Reading a nanobody interface, one step at a time

The target, a LapB rubredoxin metal binding domain-containing protein from Candidatus Tectomicrobia: MADENLTSPSPLRCPTCGAADQTGDTCRRCRSDLRLLQRLEADRAAELRVLARALVAGQWPEALLAAQYIHTLRQDDMSFRILGVCQLLSGQIETASATYQQHRTEIPPLS

The starting nanobody: QVQLVESGGGLVQAGGSLRLSCAASGSVRNIISMGWYRQAPGKQRELVAAITILGIIVYADSVKGRFTISRDNAKNTVYLQMNSLKPGDTAVYYCNLKIYRGRSPPDYWGQGTQVTVSS

The site is largely helical and hydrophobic, including target A52, L55, V56, W60, I82, V85 and L89. Every structure and outcome here is a computer prediction, not a measurement. Numbering is sequential along each chain, with no antibody scheme. Residues belong to the binder unless marked "target". Each step mutates the parent, the best design so far.

Problem 1. In CDR2, T52 touches target A52 and L55, and L54 touches target R81 and I82. Would T52V/L54F beat the parent in predicted binding?

Solution. Most likely, yes; it becomes the parent. V52 keeps target A52, F54 keeps both partners, and I53 reaches target L55. Greater hydrophobicity probably helps, through either mutation or both.

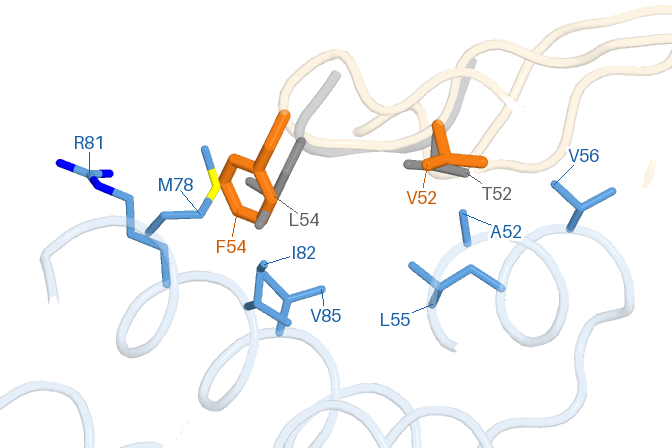
T52V/L54F near target A52, L55, R81 and I82, with old side chains gray, new ones orange and target residues blue. In every panel, a dashed line is a polar contact in that particular model; the discussion ignores those that don't recur across predictions.

Problem 2. V52 meets target A52, and F54 target R81 and I82. Suppose V52R/F54L were present: is poorer binding expected?

Solution. Yes, far poorer, with no reliable pose. Leucine was accommodated at 54 before, so suspicion falls on the bulky, charged arginine.

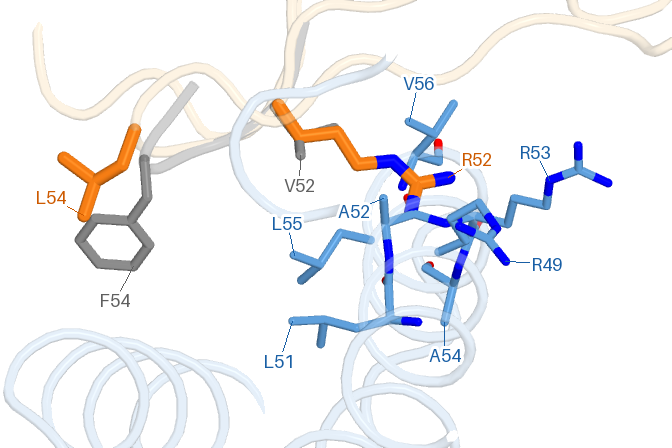
V52R/F54L overlaid on the parent's pose, near target A52, L55 and V56.

Problem 3. I53 rests against target L55 and V85. What is the predicted consequence of I53F?

Solution. Greatly enhanced binding, and a new parent. F53 adds target I82, and the pose shifts, bringing F54 onto target L48, L51 and A52. The ring probably fills the space between helices better.

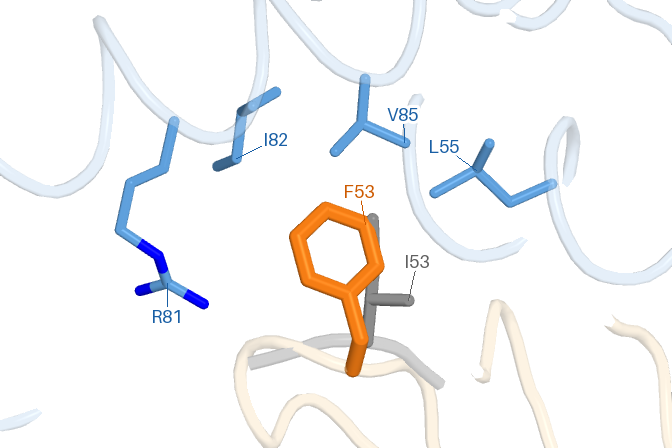
I53F among target L55, I82 and V85.

Problem 4. S33 in CDR1 grazes target V56, whose backbone accepts a hydrogen bond from K98 in CDR3. Does S33I/K98M improve predicted binding?

Solution. No, it worsens greatly. I33 meets target L55 and V56, and M98 target W60, but the hydrogen bond goes. The pose shifts, and I32 and F53 leave target L55, plausibly outweighing the gains.

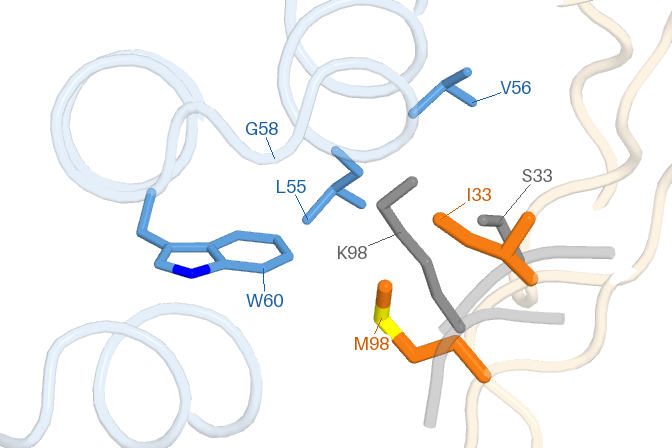
S33I/K98M beside target L55, V56 and W60.

Problem 5. V52 touches target A52, while Y100 in CDR3 lies on target L88 and L89. Does V52I/Y100M make a weaker binder in the model?

Solution. Yes, much weaker. Both keep their partners and M100 adds target V85, but framework Y37 loses its hydrogen bond to the target V56 backbone. These contacts hardly explain so large a drop.

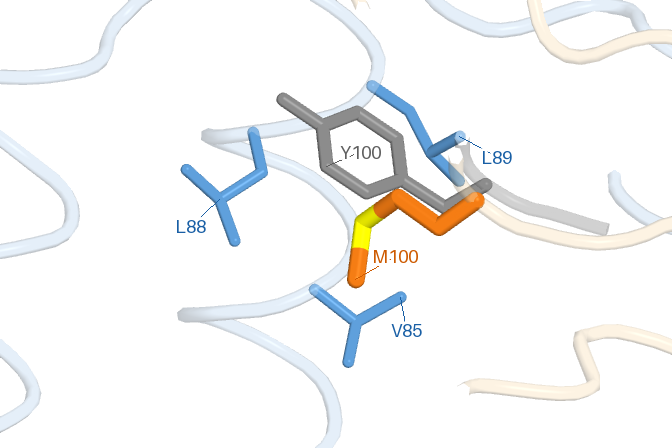
Y100M beside target V85, L88 and L89.

Problem 6. I32 touches target L55 and L89, F53 and F54 nestle around target L55 and I82, and I57 grazes target L6. Would I32M/F53Y/F54R/I57E be expected to outdo the parent?

Solution. No, it falls far short, with no dependable pose. Polar and charged groups at 53 and 54 probably suit this oily patch badly.

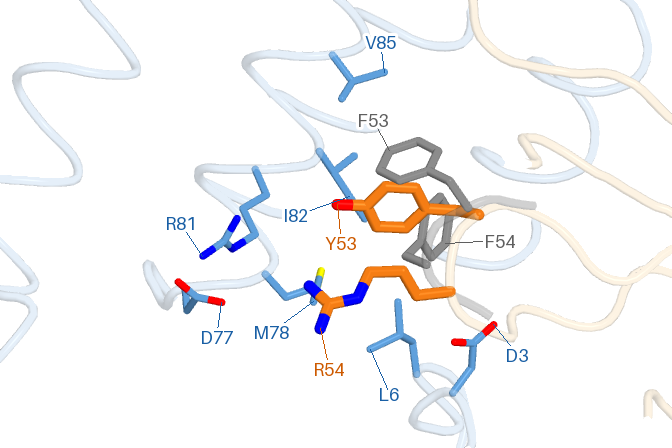
F53Y/F54R near target M78, R81, I82 and V85.

Problem 7. I32 and I57 start from those same contacts. With I32Y/I57L, is poorer binding predicted?

Solution. Yes, poorer. Y32 adds target W60 and L57 brushes target D3, but Y37 and A50 lose their hold on target V56. The larger ring may nudge the binder out of place.

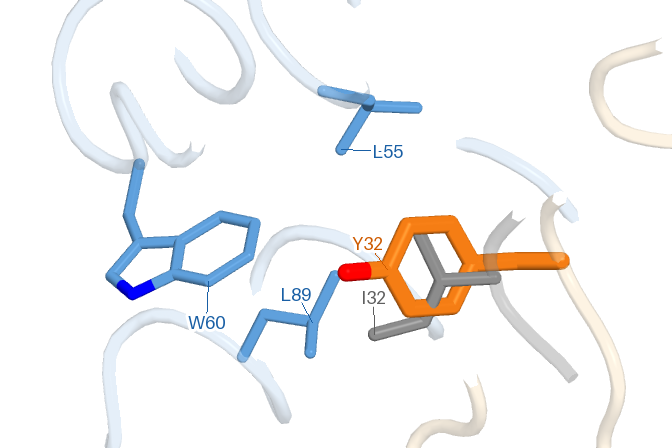
I32Y beside target L55, W60 and L89.

Problem 8. R29 has no lasting contact, S33 grazes target V56, I56 meets target L6, L48 and A52, and I57 grazes target L6. What does R29F/S33V/I56L/I57P do to modelled binding?

Solution. It enhances it, and all four are carried forward. V33 settles on target L55 and V56, L56 trades target L6 for T7 and R49, and V58 and K98 rest on target V56. F29 and P57 hold nothing steadily, so packing at 33 and 56 is the likelier cause.

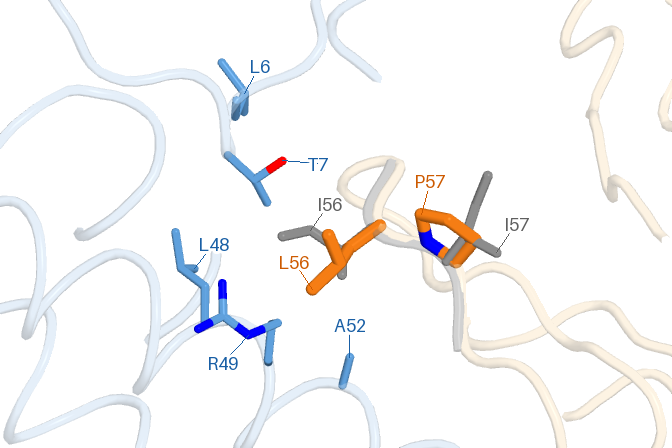
I56L/I57P near target L6, T7, L48, R49 and A52.

Problem 9. S104 and D107 in CDR3 lack steady target contacts. Is the binder predicted to improve with S104R/D107E?

Solution. It appears not; binding is about level. K98 regains its hydrogen bond, but the new side chains engage nothing, which probably makes their charges unimportant.

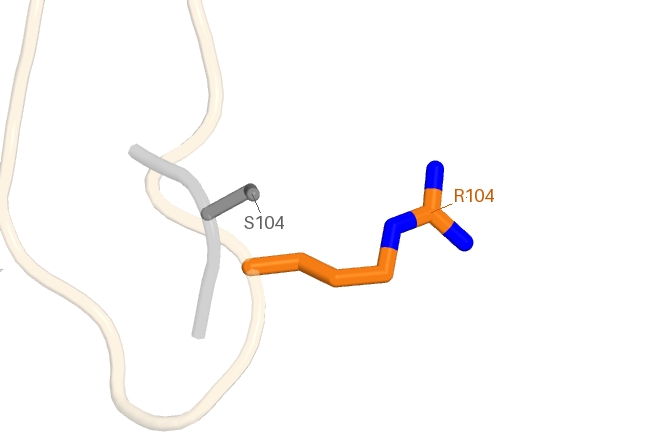
S104R, with no target residue close enough to draw.

Problem 10. V33 touches target L55 and V56, L56 touches target T7, L48, R49 and A52, and P57 and R103 are free. Does V33A/L56E/P57E/R103G weaken predicted binding?

Solution. Not weaker, just about equivalent, so the parent stays. A33 only skims target V56, and E56 keeps target R49 and A52. New contacts from I32 and F54 to target L55 may compensate.

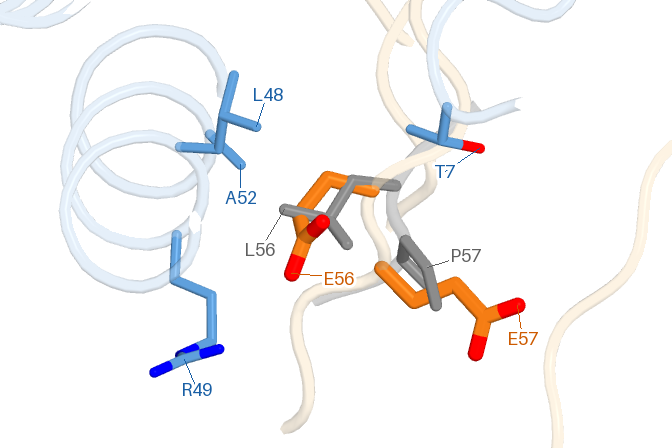
L56E/P57E near target T7, L48, R49 and A52.

Problem 11. F53 contacts target M1, L55, I82 and V85, and K98 target V56. Would F53V/K98I beat the parent in the model?

Solution. No, it trails badly. Both new residues make only glancing contact, and F54 loses target L48, L51 and M78. Valine is probably too small to replace the ring.

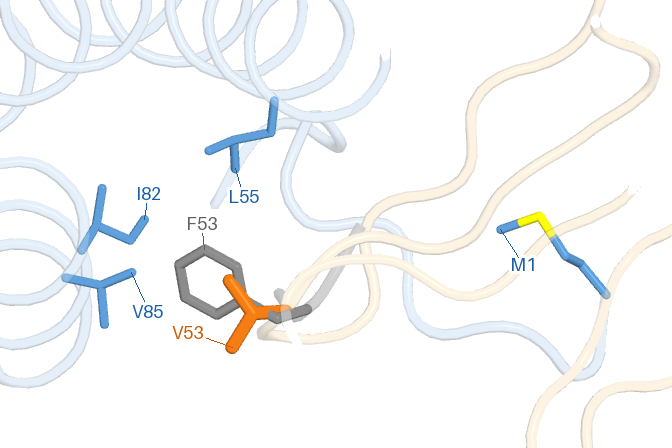
F53V among target M1, L55, I82 and V85.

Problem 12. G102 in CDR3 has no regular target partner. With G102D, is poorer binding expected?

Solution. No, about as good as before. The aspartate finds no partner either and presumably stays in solvent.

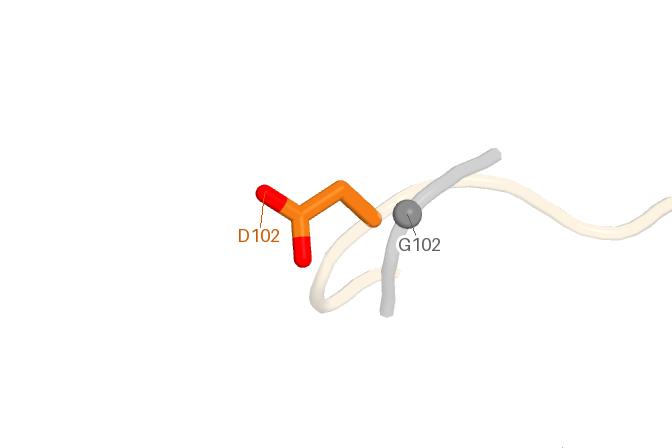
G102D, with no target residue in drawing range.

Problem 13. I32 touches target L89, V52 target A52 and L55, F53 the patch around target I82, and K98 target V56. What follows from I32L/V52W/F53H/K98A?

Solution. Sharply reduced predicted binding, with no trustworthy pose. Tryptophan may crowd the helix, and histidine is more polar than phenylalanine, but neither effect is isolated.

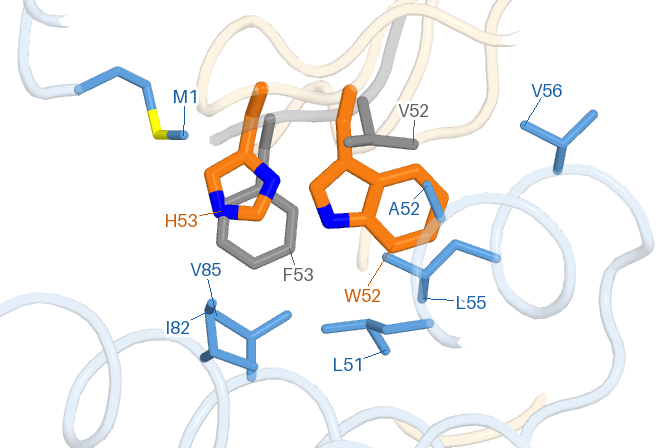
V52W/F53H overlaid on the parent's pose, near target A52, L55, I82 and V85.

Problem 14. V52 sits against target A52 and L55, and K98 against target V56. Does V52L/K98V improve computed binding?

Solution. No, it worsens greatly, and the pose is uncertain. Position 52 may lack room for leucine, or 98 may need lysine's reach.

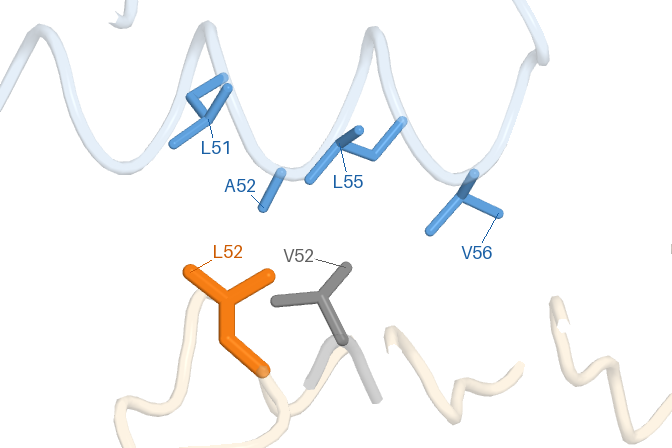
V52L beside target L51, A52, L55 and V56.

Problem 15. R101 in CDR3 holds nothing steadily. Is R101K predicted to weaken binding?

Solution. No, the two are comparable. Lysine likewise stays unengaged and keeps the charge, so little difference is reasonable.

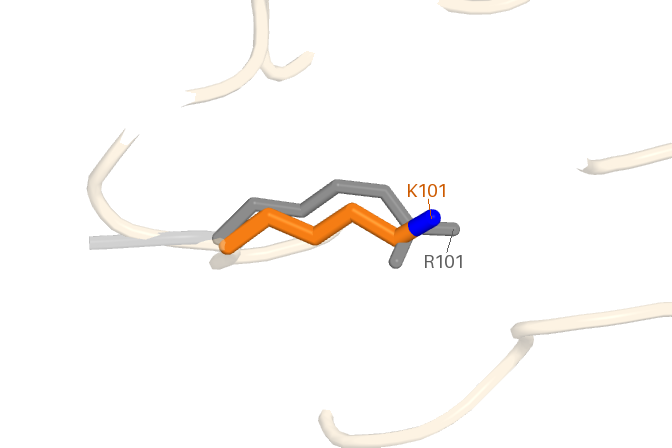
R101K, with no target residue near enough to show.

Problem 16. V52, F53, F54 and L56 together cover a patch including target L48, A52, L55 and I82. Would V52Y/F53S/F54S/L56V be expected to surpass the parent?

Solution. No, it falls far behind, without a credible pose. The serines probably strip away essential hydrophobic packing, and tyrosine may crowd position 52.

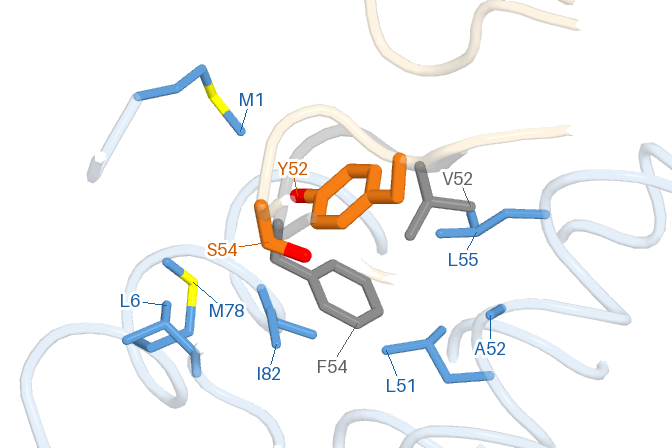
V52Y/F54S overlaid on the parent's pose, near target L51, A52, M78 and I82.

Problem 17. I99 in CDR3 makes no persistent target contact. Suppose I99L were present: would modelled binding suffer?

Solution. No, it stays about the same. Leucine also stays clear, and F54's loss of target M78 apparently costs little.

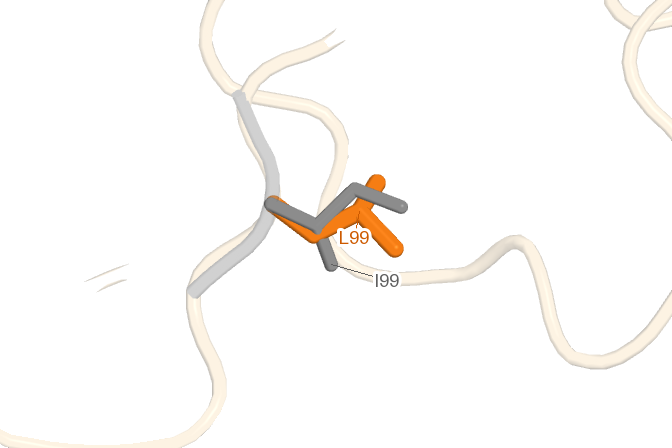
I99L, with no target residue close enough to draw.

Problem 18. Neither R101 nor P106 steadily touches the target. What is the expected consequence of R101K/P106Q?

Solution. Essentially unaltered binding. R103 picks up target I93, but both new residues remain outside the interface, which probably explains the tie.

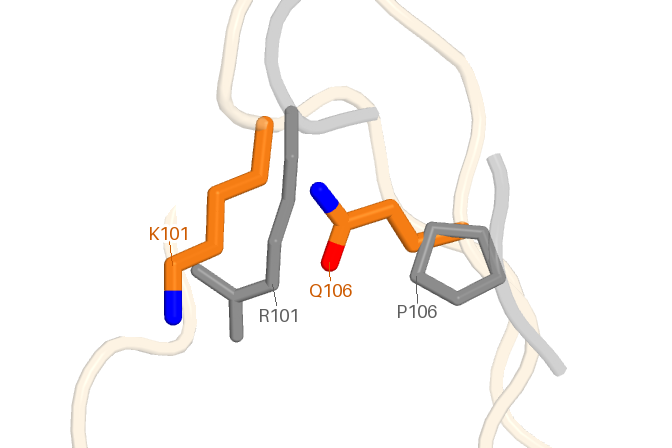
R101K/P106Q, with no target residue in drawing range.

The best design comes from step 8 and carries R29F/S33V/T52V/I53F/L54F/I56L/I57P. It has a confidently modelled interface and is predicted to bind far better than the start.

Its sequence: QVQLVESGGGLVQAGGSLRLSCAASGSVFNIIVMGWYRQAPGKQRELVAAIVFFGLPVYADSVKGRFTISRDNAKNTVYLQMNSLKPGDTAVYYCNLKIYRGRSPPDYWGQGTQVTVSS

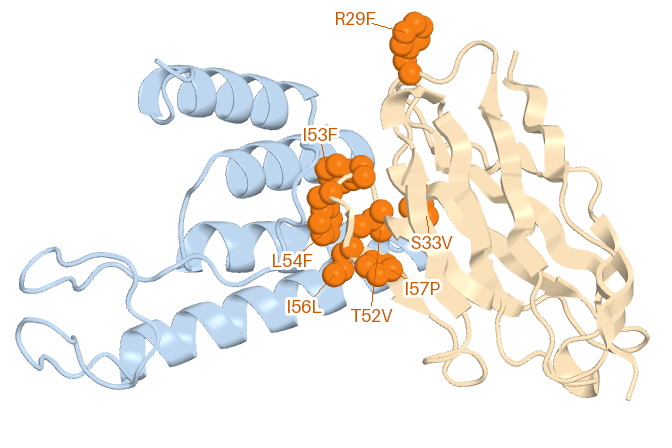
The final complex, target pale blue and binder pale orange, with side chains that differ from the start as orange spheres.

For this target, the predictions favor a hydrophobic CDR2: compact valine at 52 against target A52 and L55, phenylalanine at 53 against target L55, I82 and V85, and phenylalanine at 54 against target L48, L51, M78 and I82. Only I53F shows its benefit in isolation. Around this core, V33, L47, A50, V58 and K98 surround target V56, while I32, Y100 and P105 cover target L89. Positions 33, 56 and 57 seem more forgiving, and the changes tried at 99, 101 to 104, 106 and 107 make little difference.

The predictions argue against enlarging 52, putting small or polar residues at 53 and 54, or replacing K98. Each warning rests on combined mutations, so individual blame remains an inference.